# Nanobody mutations against a bacterial nucleotidyl transferase domain

The target is a bacterial polymerase nucleotidyl transferase domain-containing protein.

Target sequence: MNGDTKTRAVIKKLVQRLVAGYAPEKIILFGSYAYGRPDADSDIDLLIIKATRERFFDRLDTVRRVTTGTHPHIPFEPIVLTPKEVERRVKAGDQFLSEILQKGEVLYAA

Starting nanobody, numbered sequentially along the chain: QVQLVESGGGLVQAGGSLRLSCAASGSINNYLYHGWYRQAPGKQRELVAAIEFRTPPNYADSVKGRFTLSRDNAKNTVYLQMNSLKPEDTAVYYCNVKAGGSYWGQGTQVTVSS

The predicted pose of the binder on its target:
Amino acid sequence: MNGDTKTRAVIKKLVQRLVAGYAPEKIILFGSYAYGRPDADSDIDLLIIKATRERFFDRLDTVRRVTTGTHPHIPFEPIVLTPKEVERRVKAGDQFLSEILQKGEVLYAA
Amino acid sequence: QVQLVESGGGLVQAGGSLRLSCAASGSINNYLYHGWYRQAPGKQRELVAAIEFRTPPNYADSVKGRFTLSRDNAKNTVYLQMNSLKPEDTAVYYCNVKAGGSYWGQGTQVTVSS
Repeated sequence: MNGDTKTRAVIKKLVQRLVAGYAPEKIILFGSYAYGRPDADSDIDLLIIKATRERFFDRLDTVRRVTTGTHPHIPFEPIVLTPKEVERRVKAGDQFLSEILQKGEVLYAA
Repeated sequence: QVQLVESGGGLVQAGGSLRLSCAASGSINNYLYHGWYRQAPGKQRELVAAIEFRTPPNYADSVKGRFTLSRDNAKNTVYLQMNSLKPEDTAVYYCNVKAGGSYWGQGTQVTVSS
């Protein structure tokens, strides 16, 4: 995180827009910007935990609408899960999600 | 570290079919998110289909009923069967794996002629 002040400003704006427009329970940064060495092509990877009945792709559409215009040159590929989905996958041994919860940077918690 | 090998793109006439494959190699097992994205000229990259931990695949509305995503967990390989292709499906298709971070293939061109 690593000296890329411009990308950190974009991440901060994404969080502000998500909190205001989607009201998630938690936002966690993972991947290169959290615990790797990002480069010019690196994604901003967010896990968004939101209690919702929206279908998988509807959640992504909502996030895209809420965050439009905040990241014009940086790839942004969020994962949106409900708290129940997180609990179920961790209990079932989802190593990818467990690593995010263990090593990710919590950017927001309601 | 994840290494991705994509294959199956090409030129096809409208109404035709292609099968894309994406093999993830390296030390990851049981991963867990595999997605296919596409990017047409002048457009943003969009998610087309995804399969997650122990869930049925999810599809964008624009491809539902025409594209089928399947996964071989033992090989960490996903396949995208694309049927009834339309010119608007023309794009570079990218495989994505999320395994501690995001990993991308270099992309494979799909061109659907009218």

All structures and effects here come from comparing computed models of the interface, not from measurement.

## Design 1: F53L and G100Y

What follows from pairing F53L in CDR2 with G100Y in CDR3?

Result: Predicted affinity falls. In the starting nanobody, F53 rests against target A92, G93 and D94, while G100 only grazes a patch including target Y35, F96 and E99. The mutant cannot be placed reliably, and neither mutation can be blamed alone. The starting nanobody remains the parent, on which the next design is built.

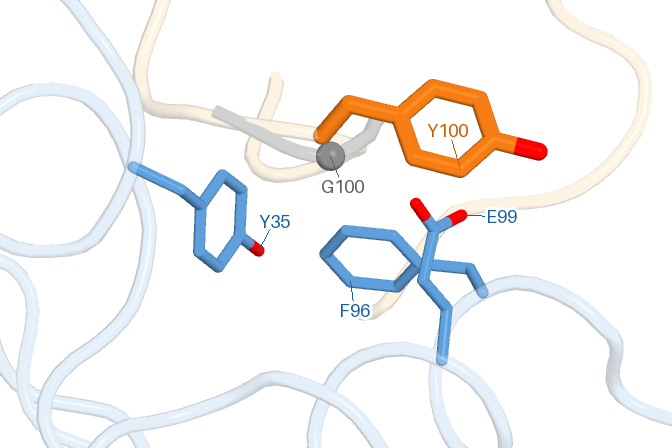
G100Y with target Y35, F96 and E99; close-ups show the old side chain in gray, the new in orange and target residues in blue. Here and below, any dashes link polar atoms that lie close in one sampled model; the text counts only contacts that most of the models share.

## Design 2: N58D

How does a negative charge in CDR2, through N58D, fare?

Result: The mutation is predicted to weaken binding and is dropped. N58 lies against target F56 and F57, and this aromatic surface may suit a neutral amide better than a carboxylate. The mutant's own contacts are uncertain.

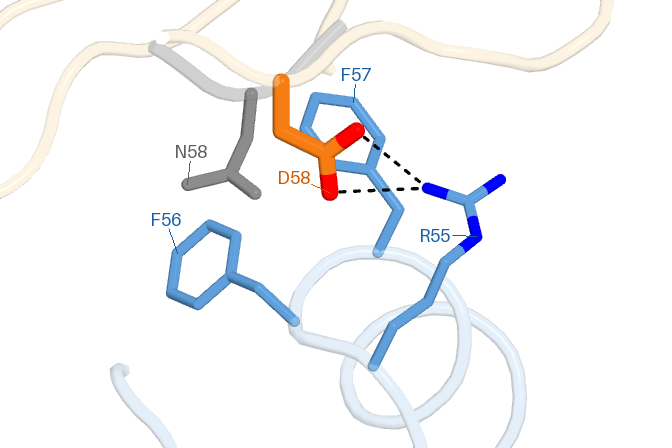
N58D with target R55, F56 and F57.

## Design 3: A99N

What does A99N, a larger and more polar residue in CDR3, do?

Result: The modelled interaction gets weaker, so A99 stays. The alanine just brushes target F96. No dependable complex emerges with asparagine, which may be too large or too polar beside that ring.

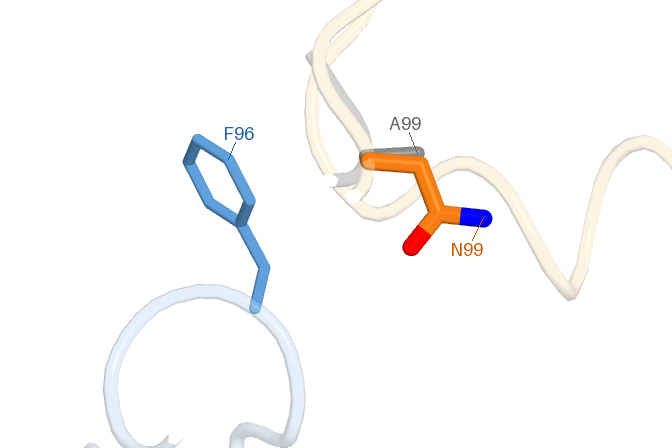
A99N with target F96.

## Design 4: L32I and R54G

What happens when L32I in CDR1 accompanies R54G in CDR2?

Result: The pair is expected to reduce affinity greatly, and the parent stands. L32 sits against target F96, whereas R54 hardly reaches target A92. Altered branching or a looser loop could matter, but the mutant's placement is uncertain and the two effects cannot be separated.

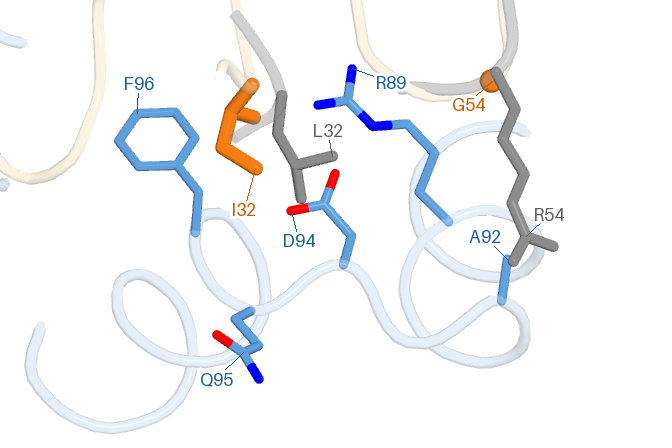
L32I and R54G with target R89, A92, D94, Q95 and F96.

## Design 5: K98I

How does trading charge for a hydrophobic side chain, with K98I in CDR3, play out?

Result: Predicted affinity falls sharply, and K98 is retained. The lysine forms a salt bridge with target D45 and lies along target I79 and F96. Isoleucine yields no reliable binding arrangement, plausibly because it has neither the reach nor the charged tip.

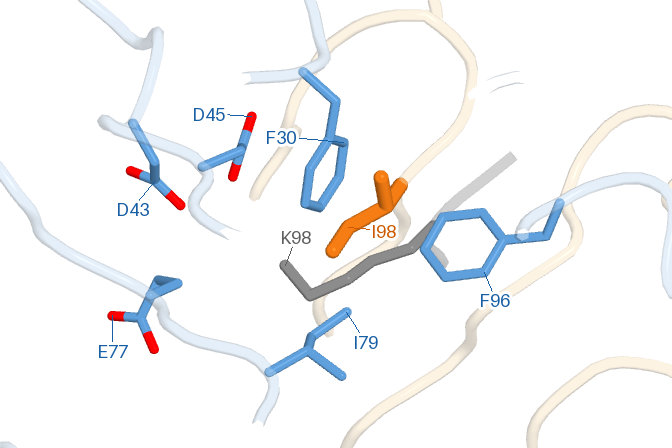
K98I with target F30, D43, D45, E77, I79 and F96.

## Design 6: Y33L

What is the effect of Y33L, which puts a smaller, aliphatic residue in CDR1?

Result: Y33L is predicted to strengthen binding, and this design becomes the parent. Y33 has no consistent target contact, while leucine lightly touches target F56. Elsewhere, binder R45 gains a backbone hydrogen bond to target R64. So faint a local contact explains little; removing the tyrosine may let the nanobody settle differently.

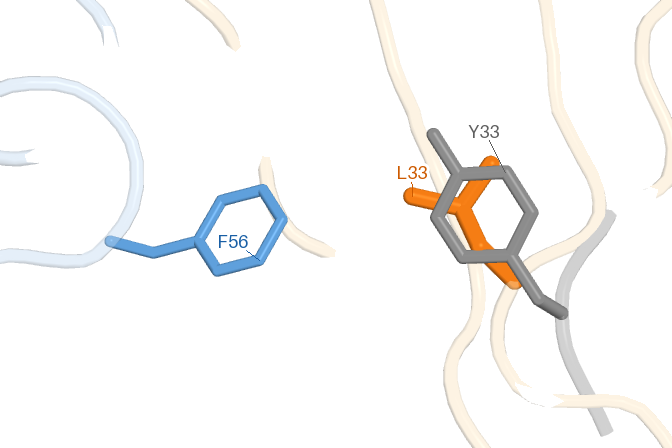
Y33L with target F56.

## Design 7: R54W

What does a bulky aromatic in CDR2, R54W, do to this parent?

Result: The modelled interaction gets much weaker, so R54 stays. Arginine only skims target A92, and the tryptophan variant has no trustworthy placement. That marginal contact does not explain the size of the loss.

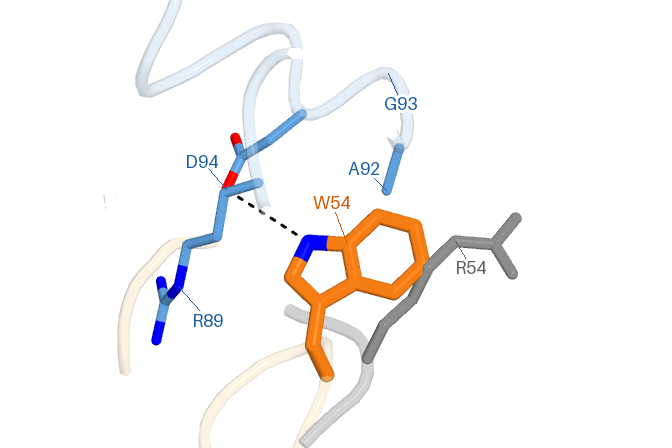
R54W with target R89, A92, G93 and D94.

## Design 8: Y31P and L32V

How do the neighbouring CDR1 mutations Y31P and L32V fare together?

Result: A large fall in predicted affinity rules the pair out. In the current parent, Y31 grazes target R89, D94 and F96. L32 nestles among target F30, I79, F96, L97 and I100, with a backbone hydrogen bond to target R89. Valine might underfill this hydrophobic patch and proline might distort the loop, but there is no reliable mutant complex to support either idea.

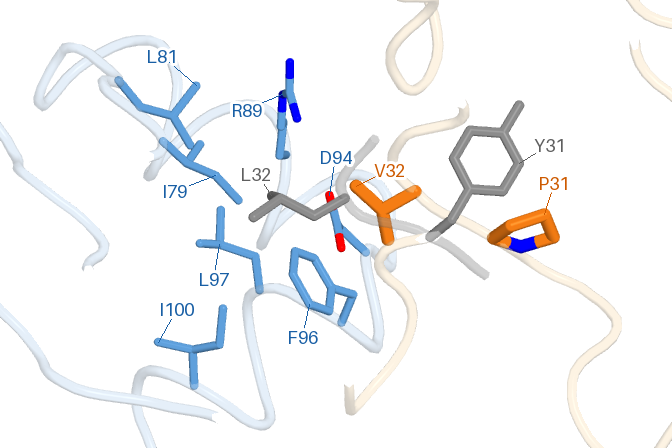
Y31P and L32V with target I79, L81, R89, D94, F96, L97 and I100.

## Design 9: Y31W

What if Y31W enlarges that CDR1 ring, with no other change?

Result: This is expected to reduce affinity substantially, and Y31 is kept. Tyrosine's light contacts with target R89, D94 and F96 offer no clear explanation, and where tryptophan would sit is unresolved. A residue that contributes little direct contact can still be hard to replace.

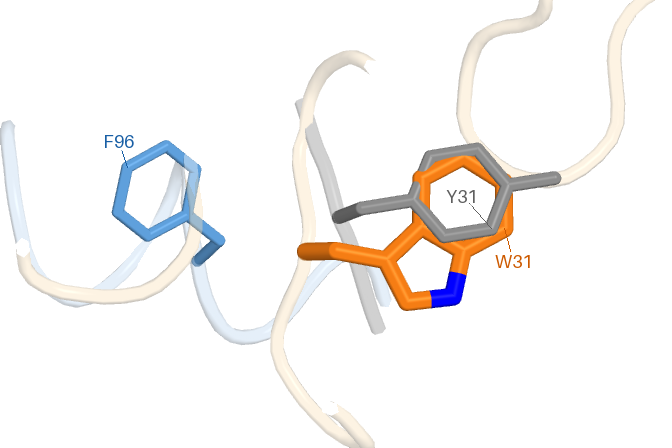
Y31W with target F96.

## Design 10: G100R

What comes of G100R, which adds a long, positive side chain to CDR3?

Result: Predicted affinity rises, and G100R joins Y33L in the parent. Glycine makes only glancing contact with target G31, Y35 and F96. Arginine lies against target Y35, F96 and E99 and forms a salt bridge with E99. The gain probably reflects a side chain that can both cover aromatic rings and pair with the neighbouring acid.

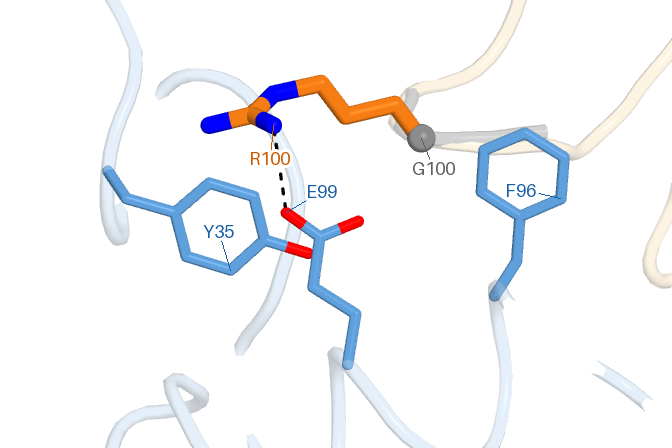
G100R with target Y35, F96 and E99.

## Design 11: N58D

How does N58D in CDR2 behave with Y33L and G100R present?

Result: Again the modelled interaction gets weaker, and N58 remains. Aspartate keeps the contact with target F57 and forms a salt bridge with target R55. Binder L47 also reaches target L60, and binder Y59 gains a backbone hydrogen bond to target R55. However, both position 58 and binder A50 lose contact with target F56, which may cost more than the new interactions return.

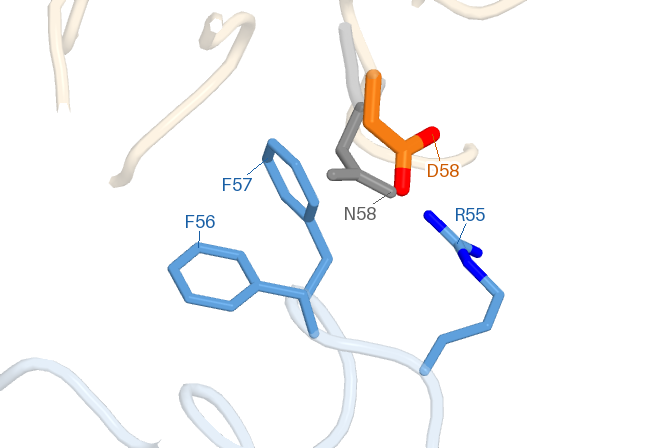
N58D with target R55, F56 and F57.

## Design 12: A99F

What does an aromatic ring in CDR3, from A99F, change?

Result: A99F is predicted to weaken binding markedly and is discarded. In this parent, alanine sits snugly on target F96, which phenylalanine merely brushes. Binder R100 loses its packing against target Y35 and E99, as does binder A50 against target F56. Together with A99N, this suggests that position 99 has room only for a small residue.

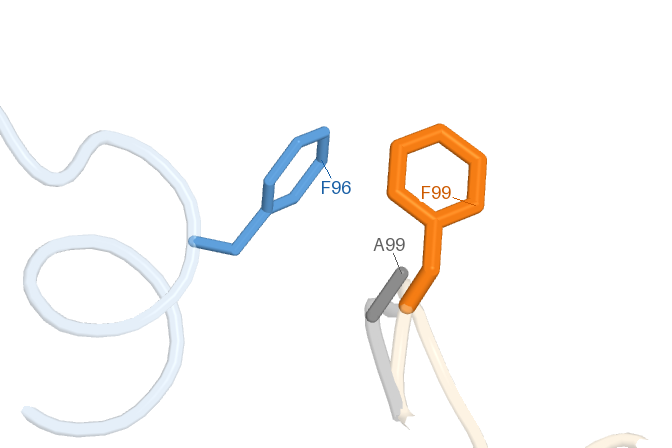
A99F with target F96.

## Design 13: S102D

How does the parent respond to S102D, an added acid in CDR3?

Result: Predicted affinity falls steeply, so serine stays. S102 touches target D43 and hydrogen bonds to it. The mutant has no convincing docked position, but a carboxylate would lose the hydroxyl donor and probably be repelled by target D43 and D45.

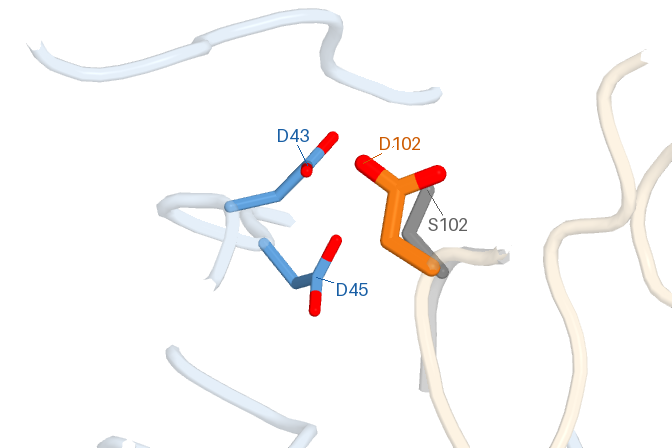
S102D laid onto the parent's pose, with target D43 and D45.

## Design 14: L32Y and F53L

What happens when L32Y adds a ring to CDR1 and F53L removes one from CDR2?

Result: The modelled interaction becomes far weaker, leaving the parent unchanged. L32 occupies the hydrophobic patch around target F30, I79 and L97, and F53 covers target A92, G93 and D94. Tyrosine may crowd the first site and leucine may cover less of the second. The mutant's geometry is uncertain, and neither mutation is tested alone.

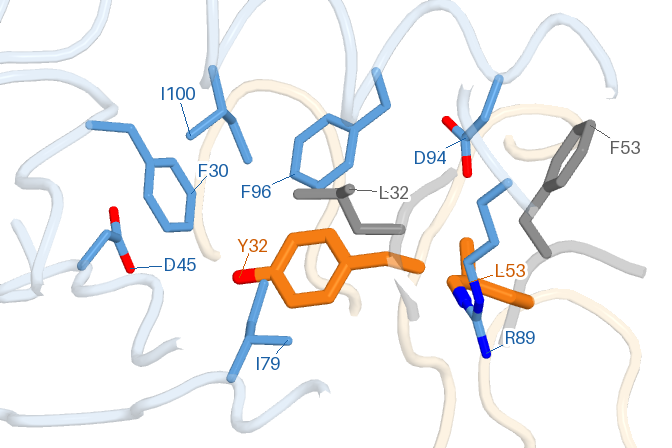
L32Y and F53L with target F30, D45, I79, R89, D94, F96 and I100.

## Design 15: R54Q and K98R

What do R54Q in CDR2 and K98R in CDR3 do jointly?

Result: They are expected to reduce affinity, and neither is kept. In this parent, K98 contacts target E77 and I79 and hydrogen bonds to the E77 backbone; arginine does the same. Q54 grazes target R88 as well as the A92 that R54 skims, and binder F53 gains contact with target R89. These contacts do not account for the decline.

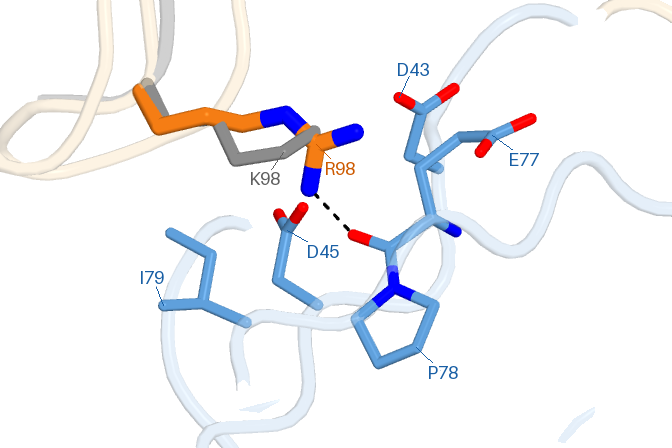
K98R with target D43, D45, E77, P78 and I79.

## Design 16: L33F and Y59S

How does L33F in CDR1 fare alongside Y59S in CDR2?

Result: The combination is expected to enhance affinity, and both mutations are kept. F33 lightly touches target I79 in addition to the F56 that leucine reaches, while S59, like tyrosine, only brushes target F57. Binder N30 loses contact with target F96, and binder L32 with target F96 and I100. The contacts leave the gain unexplained, and neither mutation can take sole credit.

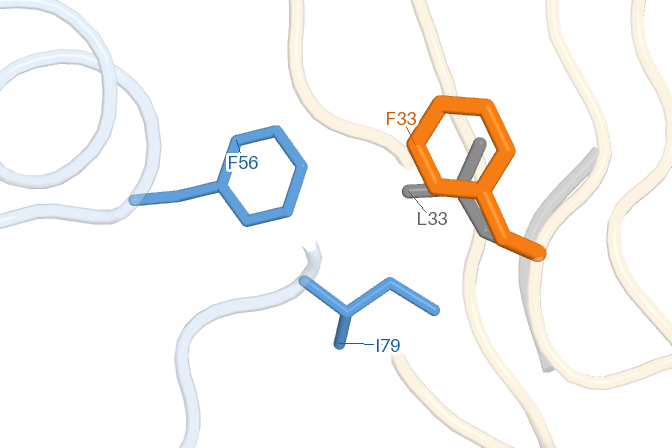
L33F with target F56 and I79.

## What this target wants from a binder

The best design overall carries Y33F, Y59S and G100R relative to the start. Its interface is confidently modelled, and its predicted binding is much stronger.

Final sequence: QVQLVESGGGLVQAGGSLRLSCAASGSINNYLFHGWYRQAPGKQRELVAAIEFRTPPNSADSVKGRFTLSRDNAKNTVYLQMNSLKPEDTAVYYCNVKARGSYWGQGTQVTVSS

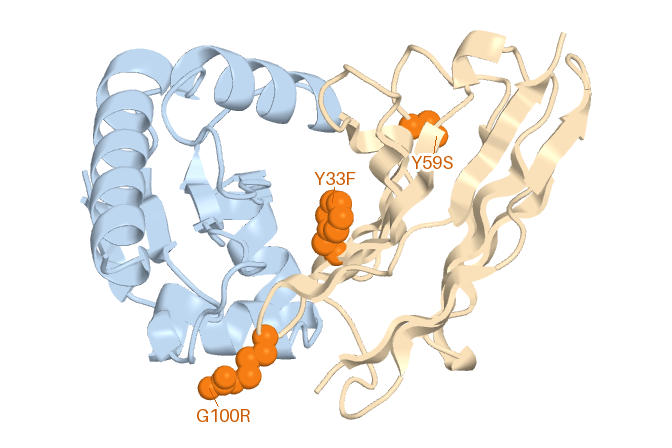
The final complex, with the target in pale blue, the binder in pale orange and side chains that differ from the start as orange spheres.

The predictions favor closely fitted packing. Binder L32 meets target F30, I79 and L97, binder F53 covers target A92 to D94, and a small A99 rests on target F96. Binder L47, A50, A60 and a neutral N58 cover the target's F56 and F57 patch. At binder position 33, leucine is preferred to tyrosine, and phenylalanine paired with S59 does better still.

They also favor positive or hydrogen-bonding side chains facing the target's acids. Binder R100 pairs with target E99, binder R45 and K98 engage target E77, and binder S102 and W104 hydrogen bond to target D43. Conversely, binder E52 and D61 form salt bridges with target R89 and R55, respectively.

In the binder, the predictions disfavor aspartate at 58 or 102, isoleucine at 98, larger residues at 99, and tryptophan at 31 or 54. Replacing L32 or F53 also looks risky, although that evidence comes only from paired mutations.